# Shaping a minibinder against a Spo0A homolog

Our target is the stage 0 sporulation protein A homolog from the Terrabacteria group.

Target sequence: MKIMIVEDDLLIRNQLKKELEQWEYTIIDVEDFSKTLSIFEDSEPDLVLMDIKLPIYDGYHFTKRIRSISSVPIIFISSRSDNMDQIMALEMGADDFISKPFDMDFLITKIKSSLRRAYTYDSSDKKDALVLIIHINGLKELRYDEFKYTLSFDERTVELTKTENTIFKKLVNNIGNYVTRDSLIQECWQGDDYIDENTLFVNISRLRKKLSSIGLDNFITTKKNVGYRIENANL

Starting binder: SDAEFFAREERRIEREQAKFLQTFLADNGLTLEDYKNPGLWTAEKAKQFAQYEEIAEDLYDWLVEKAEERFRRRQ

This is the structural model for those sequences.
């Protein structure tokens, strides 16, 4: 597994590299931040650790560019003084973030969880049998590929981020039943206390917008003080 | 005091709601001026802001629930 580290603080970068190499990860360092995207494309990392503050660019610019070509897990490393940068990181499609100062063992656990969620499922032919067909009004089909992170409906296709896919998968596996906010947080972030309280709600908003873009308005319903549901009766 | 606790929690809730509104506006190509002028909304903007209001209400209720949990843990 290859992990790309985009961090200008040499002490933090060297500490990350040392610890992650002990876990047998291959580390891709970025020394010239102007080359971050070309290094990403050439090295094809399995996960990116992205600092928000960089000398020439901010980390959300690179996140947006990476997202235009990849669904790779991106974990932001941010400080508490960077609240605006955290908001913009979520806008650019980051999957998660961790605040400085951080516990290294906690960061490694978060990395392992993100890699496990992203790459545990085999994209082989047996995984193609898991493409779900959801019948809408008995006449139209929503096709969900949980391993390609795609939704297709009415000849339109959208890609989900890994976090959006995790949310959608949980809802699909519980069609007709409400899934609580705590259950979704546990599924996506394993109850991480460092998760911004907005993070779930931003991802729900973005998932709803993507569903609307393929013609599925109001596909996910909300019940006050309960949670979210894909309604079976409206399919 | 209890009053000071809830005053701090109210300010935190306001900040979190402001963060969500800002993110929603950016994600949808909308402005704060759009949000403040509902009499000028097109049908599409009305639909977008209705979706915003549903999620923002859910966020508010969640933040209040978490503030009450933190208060109970102090007892």
């Amino acid at each position: 597994m290859k992990i790309m580290i985009v961090e200008d603080d040499l002490l933090i970068r060297n500490q990350l590299k040392k610890e992650l190499e002990q876990w047998e990860y291959t580390i891709i360092d970025v020394e010239d931040f102007s080359k971050t995207l070309s290094i990403f494309e050439d090295s094809e990392p399995d996960l990116v650790l992205m600092d928000i503050k960089l000398p020439i660019y901010d980390g959300y610019h690179f996140t947006k560019r990476i997202r235009s070509i990849s669904s790779v897990p991106i974990i932001f490393i941010s400080s508490r003084s960077d609240n605006m940068d955290q908001i913009m990181a979520l806008e650019m499609g980051a999957d998660d973030f961790i605040s400085k100062p951080f516990d290294m063992d906690f960061l490694i656990t978060k990395i392992k969880s993100s890699l496990r969620r992203a790459y545990t499922y085999d994209s082989s032919d047996k995984k193609d049998a898991l493409v779900l067909i959801i019948h809408i009004n008995g006449l139209k089909e929503l096709r969900y590929d949980e391993f390609k992170y795609t939704l297709s409906f009415d000849e339109r296709t959208v890609e989900l981020t890994k976090t959006e896919n995790t949310i959608f998968k949980k809802l699909v596996n519980n069609i007709g039943n409400y899934v609580t906010r705590d259950s979704l947080i546990q599924e996506c972030w394993q109850g991480d206390d460092y998760i911004d309280e907005n993070t779930l709600f931003v991802n729900i908003s973005r998932l709803r917008k993507k569903l609307s873009s393929i013609g599925l308005d109001n596909f996910i319903t909300t019940k006050k003080n309960v949670g979210y549901r894909i309604e079976n009766a409206n399919l | 005091s209890d009053a000071e606790f809830f005053a701090r929690e109210e300010r935190r809730i306001e900040r979190e709601q402001a963060k969500f509104l800002q993110t929603f506006l950016a994600d949808n190509g909308l402005t704060l001026e759009d949000y403040k002028n509902p009499g000028l909304w097109t049908a599409e903007k009305a639909k977008q802001f209705a979706q915003y209001e549903e999620i923002a209400e859910d966020l508010y209720d969640w933040l209040v629930e978490k503030a009450e949990e933190r208060f109970r843990r102090r007892q």

Every statement about binding comes from a prediction of the interface, so structures and outcomes alike are computed rather than measured.

## Helix 3 and its surroundings

We begin by evaluating T23A+W62Y, and the result is predicted to bind about as tightly as the parent sequence, our name for the best design so far. In the binder's helix 1, A23 keeps threonine's contact with target V202 but loses target E91. In helix 3, Y62 keeps tryptophan's packing against target R181, D182, I185 and F201, reaches E197, and adds a hydrogen bond to D182. Together these changes bring no clear gain, so the starting design stays.

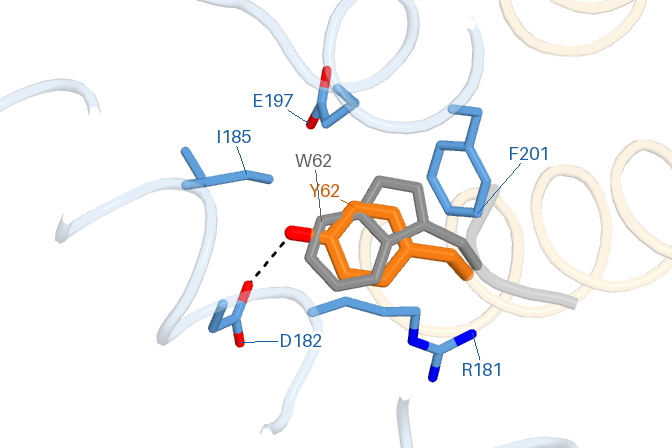
W62Y beside target R181, D182, I185, E197 and F201, with the old side chain gray, the new one orange and target residues blue. Only one of the repeated predictions is pictured each time, with dashes for its possible hydrogen bonds; the discussion ignores those that don't recur across predictions.

Predicted binding after I55L+W62Y, our second round, is improved. Binder L55 lies against target I204, S205 and Y228, where isoleucine met F201, S205 and R208. Y62 again bonds to target D182, and binder E54 and D58 gain hydrogen bonds. Leucine's different branching may suit this largely nonpolar patch, although we cannot divide the credit between the replacements. Both enter the parent sequence.

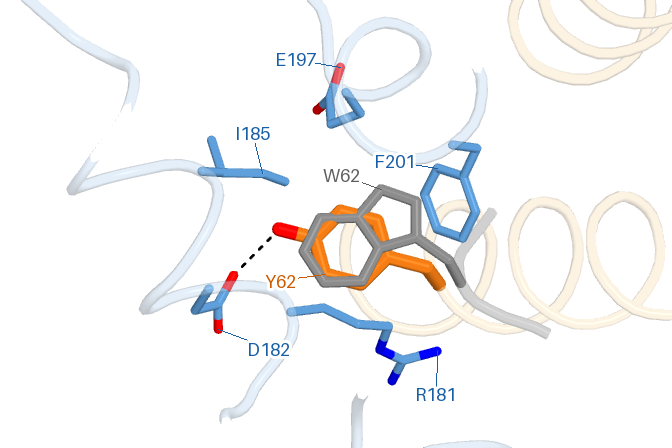
W62Y with target R181, D182, I185, E197 and F201.

Of the parent sequence and the K66Q variant, the better predicted binder is the parent, by a wide margin. Binder K66, in helix 3, forms a salt bridge with target D182, and with glutamine there the complex has no reliable placement. This acidic spot probably needs a positive partner.

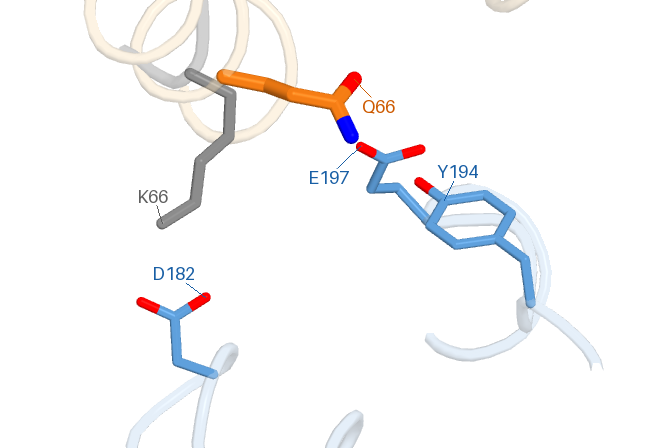
K66Q overlaid on the earlier design's pose, near target D182, Y194 and E197.

Under L55Y, the modelled affinity moves downward. Tyrosine touches target S205 and R208 but gives up leucine's contacts with I204 and Y228. Next door, binder E54 loses both its salt bridge to target R208 and its hydrogen bond to T222. The ring seems too bulky for this patch, and we keep leucine.

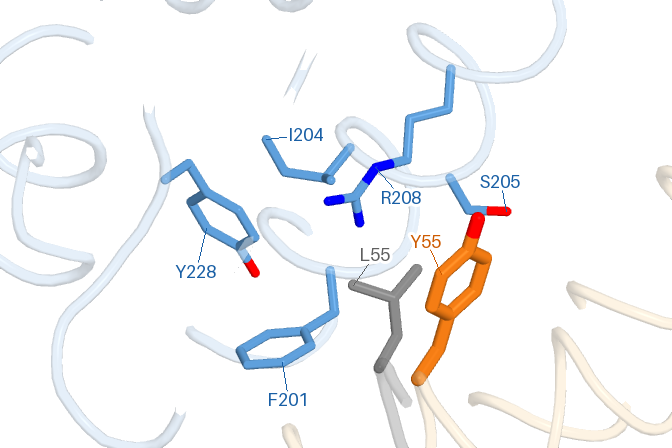
L55Y among target F201, I204, S205, R208 and Y228.

The computed verdict on Y62H is much weaker binding. Tyrosine spans the target surface from R181 to F201 while bonding to D182, whereas the histidine variant finds no convincing binding arrangement. Its smaller, more polar ring probably cannot cover the same ground, so tyrosine stays.

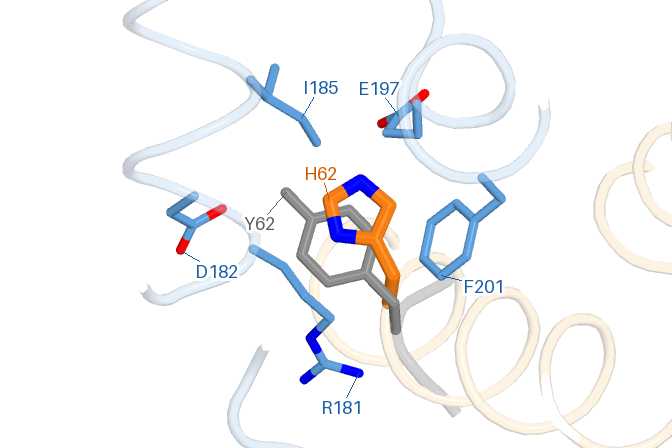
Y62H superimposed on the earlier design's pose, with target R181, D182, I185, E197 and F201.

Next we evaluate L59N, in the middle of helix 3, and get a looser predicted binder than the parent sequence. Leucine rests on target N198 and F201. Asparagine still touches F201 and makes a hydrogen bond to N198, but binder D58 and Y62 lose hydrogen bonds of their own. The new polar contact apparently does not make up for leucine's fit, and we leave it behind.

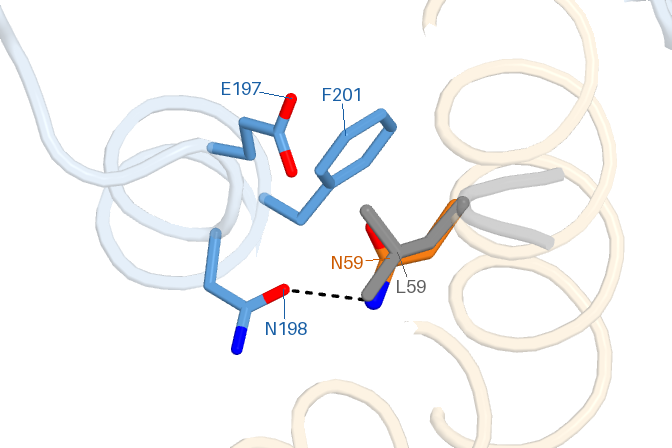
L59N next to target E197, N198 and F201.

## Helix 1 and the target's charged edges

After D27E, binding is predicted to be reduced. Like aspartate, the binder's glutamate packs and forms a salt bridge with target R206 and makes a backbone hydrogen bond to K209. Farther away, binder K47 gains a salt bridge to target D217, while binder D58 loses its bond to the backbone of target N225. The contacts offer no clear explanation, and aspartate remains.

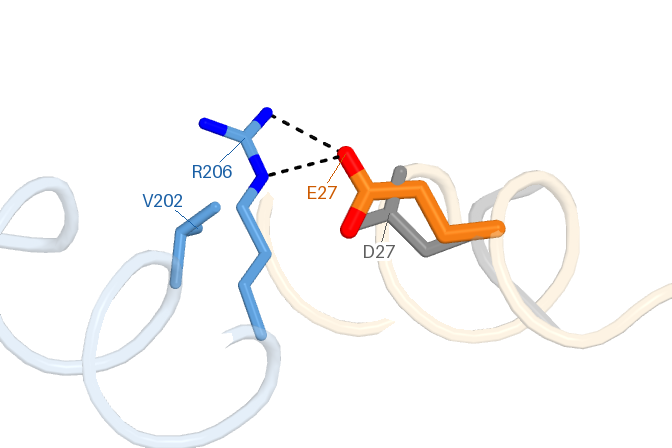
D27E beside target V202 and R206.

Between the parent sequence and the T23A variant, the prediction favors the variant. Here threonine and alanine both touch only target V202, and binder L59 picks up a contact with target E197. Alanine favors helices and brings no hydroxyl to a nonpolar neighbor, and either property could help. Notice that it made no clear difference when paired with W62Y in the first round, so context seems to matter. We carry A23 forward.

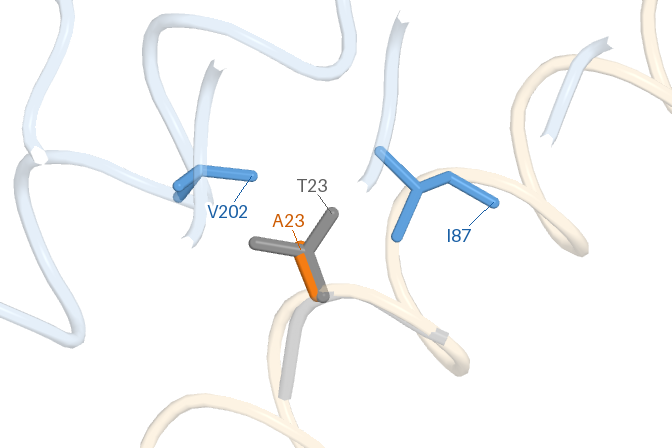
T23A near target I87 and V202, with the old binder overlaid on the new pose.

With E16Q, the expected affinity moves upward. Binder E16 hydrogen-bonds to the target at E197 and N198, but it holds a negative charge close to the acidic D196 and E197. Glutamine has nearly the same shape, keeps bonding in this region, and can also donate a hydrogen bond to the E197 side chain. Relief of repulsion is the likely reason for the gain, and Q16 joins the parent sequence.

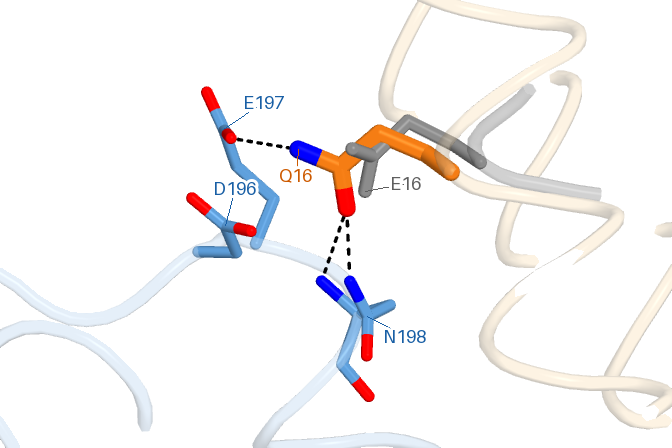
E16Q facing target D196, E197 and N198.

The verdict on R12A+Q16M is a large drop in predicted binding. Binder R12 had a salt bridge to target E197, while alanine makes no lasting contact. M16 is left with a backbone hydrogen bond to target N198 in place of glutamine's network. Both replacements strip polar partners from the same acidic stretch, so we cannot say which costs more, and we keep neither.

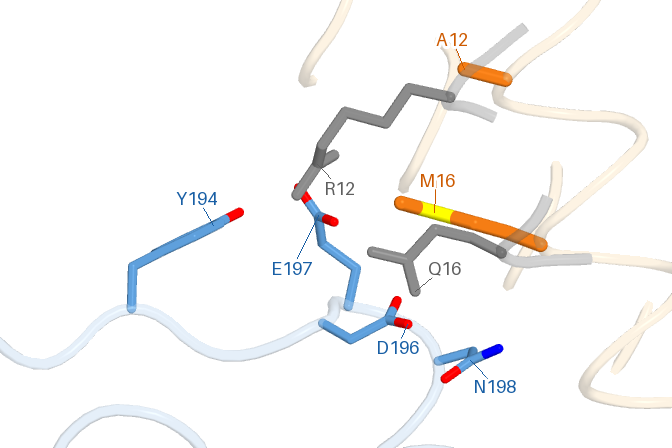
R12A+Q16M with target Y194, D196, E197 and N198.

Now we evaluate E54M, in helix 3, and this binder is predicted to be about as tight as the parent sequence. Glutamate has a salt bridge to target R208 and a hydrogen bond to T222, while methionine only grazes T222. Binder D58 gains packing against target K224, which may compensate, or glutamate's bonds may simply add little. The parent keeps E54.

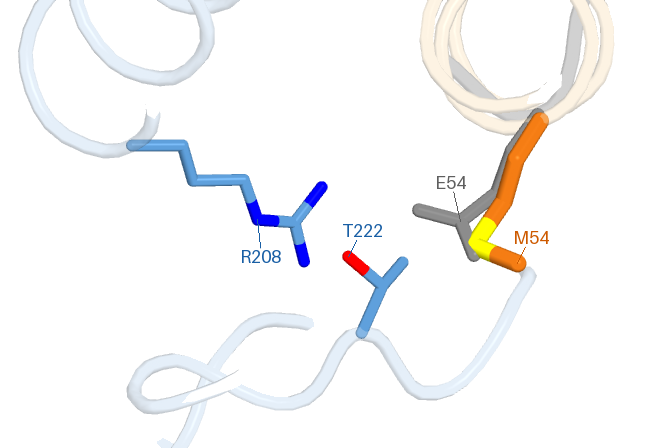
E54M beside target R208 and T222.

Modelled binding after D27Q is sharply reduced. Back in helix 1, glutamine still lies against target R206 and finds hydrogen bonds to S205 and the backbone of V202. It loses the salt bridge to R206 and the backbone bond to K209. Both longer side chains tried here fare worse than aspartate, the neutral one especially, which suggests that length and charge each matter. D27 stays.

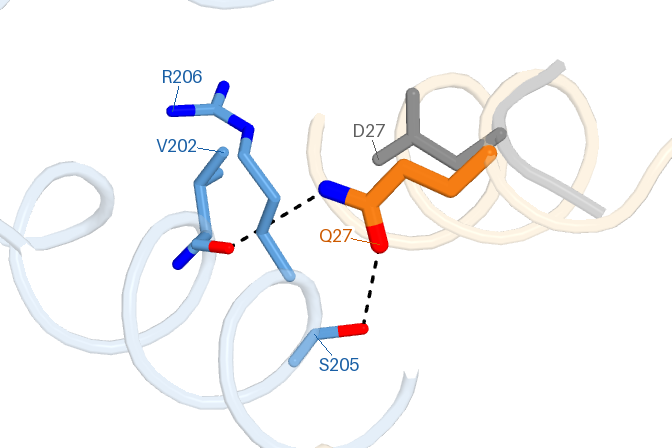
D27Q with target V202, S205 and R206, the old binder superimposed on the new pose.

## Around target N198 and F201

Of the parent sequence and the F20A variant, the parent is by far the better predicted binder. Binder F20 reaches from helix 1 to target F201 and V202, and with alanine the complex has no dependable pose. A methyl group presumably leaves too much of this hydrophobic surface uncovered.

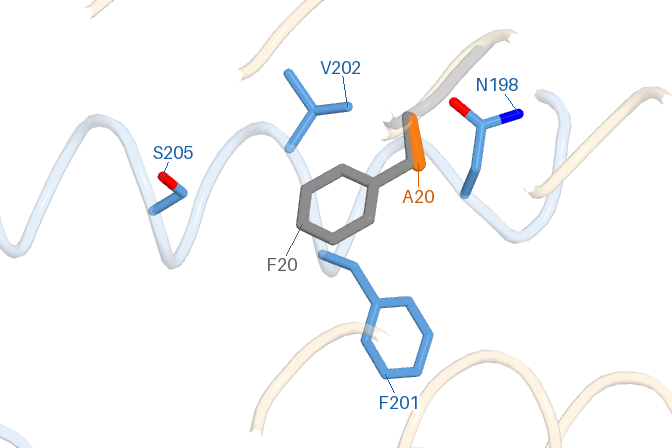
F20A laid over the earlier design's pose, near target N198, F201, V202 and S205.

Under F20T, the computed affinity falls steeply. Threonine makes a hydrogen bond to target N198 but packs against neither F201 nor V202, and binder Q16, E54 and L55 each lose a contact. Together with the alanine result, this points to a need for nonpolar bulk, so we retain F20.

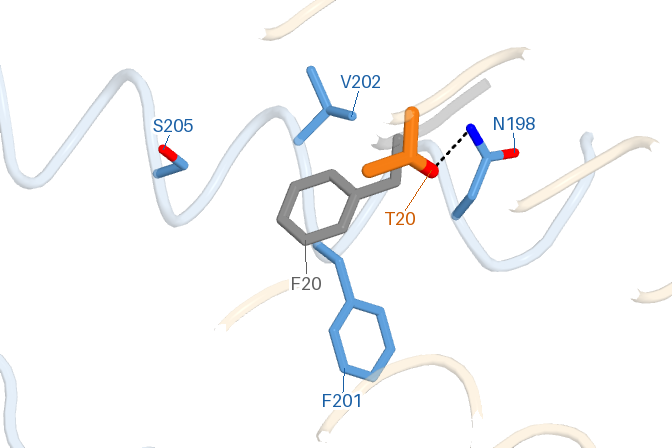
F20T among target N198, F201, V202 and S205.

For K19Q+E57D, the predicted verdict is improved binding. In helix 1, position 19 trades lysine's salt bridge with target D196 for glutamine's hydrogen bond to N198, and binder R15 takes over as the partner of D196. In helix 3, the shorter D57 gives up a salt bridge and hardly reaches target K224. The reorganized polar network may outweigh that loss, but neither replacement is tested alone. Both go into the parent sequence.

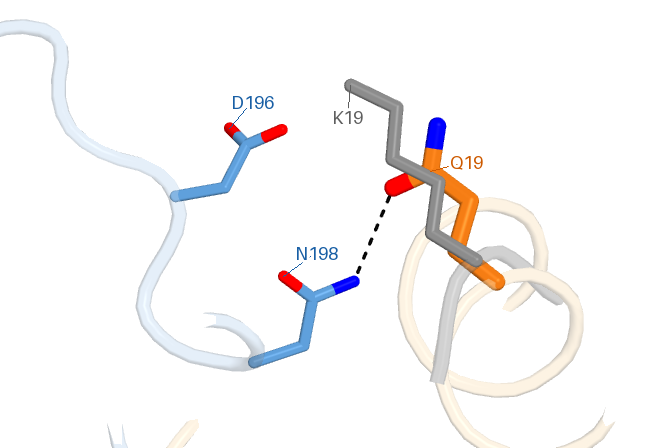
K19Q beside target D196 and N198.

When we evaluate L59F, we get a much looser predicted binder than the parent sequence. Phenylalanine keeps leucine's contacts with target N198 and F201 and adds E197. However, binder R15 loses its salt bridge to target D196, and binder Q16 loses its bonds to the backbone of target E197 and N198. The larger ring may disturb how helix 1 sits, so leucine stays.

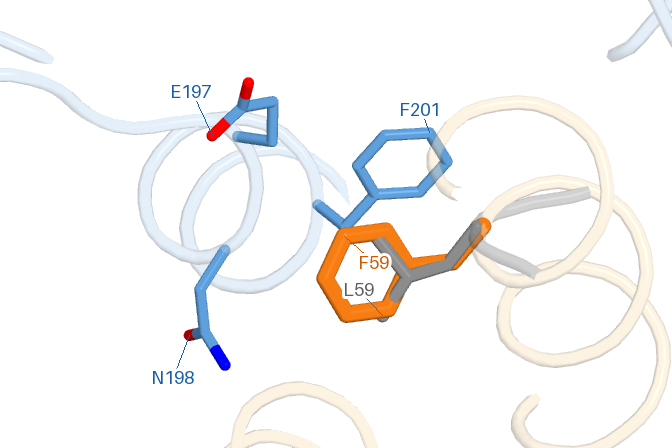
L59F against target E197, N198 and F201.

Predicted binding after D58V+L59W is greatly reduced. Binder D58 had a salt bridge to target R181, packing with F201 and K224, and a hydrogen bond to the backbone of N225. Valine cannot supply those polar bonds, and tryptophan brings still more bulk to position 59. Either could explain why the variant finds no reliable placement, and we take neither forward.

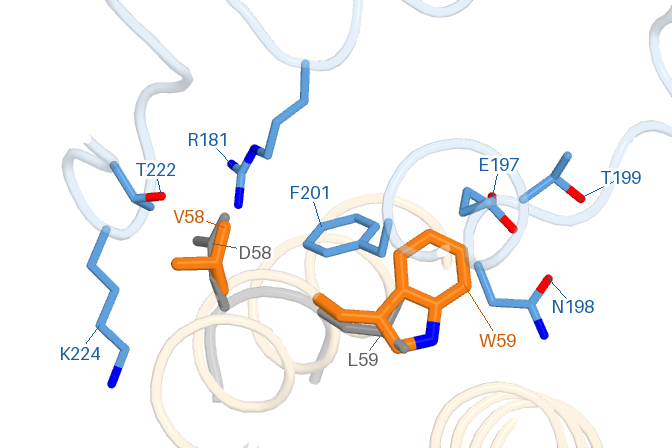
D58V+L59W overlaid on the earlier design's pose, with target R181, E197, N198, T199, F201, T222 and K224.

Comparing the parent sequence with L59T+E65D, the prediction strongly favors the parent. The variant has no trustworthy pose. Threonine offers less nonpolar surface to target N198 and F201 than leucine does. In helix 3, shortening binder E65 could break its salt bridge to target R181 while leaving a negative charge near D182. We cannot separate these possibilities, and both replacements are dropped.

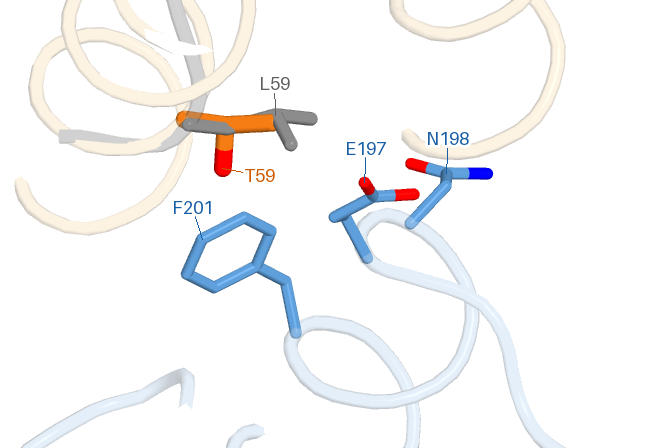
L59T near target E197, N198 and F201.

## What this target wants from a binder

The best design overall carries E16Q+K19Q+T23A+I55L+E57D+W62Y. It is predicted to bind far better than the starting design, and its interface is modelled with confidence.

Final binder: SDAEFFAREERRIERQQAQFLQAFLADNGLTLEDYKNPGLWTAEKAKQFAQYEELADDLYDYLVEKAEERFRRRQ

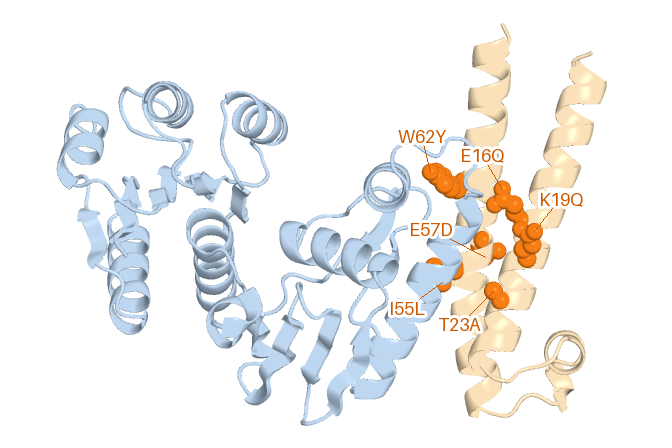
The whole final complex, with the target pale blue, the binder pale orange and side chains that differ from the start shown as orange spheres.

The predictions favor a closely fitted hydrophobic center around target F201, V202 and I204. On the binder, that means a large nonpolar ring at 20, a small alanine at 23, and leucine at 55 and 59. Position 62 suits tyrosine, which packs broadly and bonds to target D182, although tryptophan also supports a modelled complex.

Around that center, they favor matched charges: the short binder D27 against target R206, and binder K66 against target D182. A neutral amide at binder 16 suits the acidic target D196 and E197. Binder R12, D58 and E65 also form salt bridges, but they are replaced only in pairs, so their individual value is uncertain. Binder 54 is more forgiving, accepting methionine with little predicted change.

The predictions argue against shrinking binder 20 or 62, placing aromatic rings at 55 or 59, making 59 polar, neutralizing 27 or 66, and leaving an acid at 16. They also favor preserving the fit over adding an isolated hydrogen bond, since N59, Q27 and T20 each make a new one and each weakens modelled binding.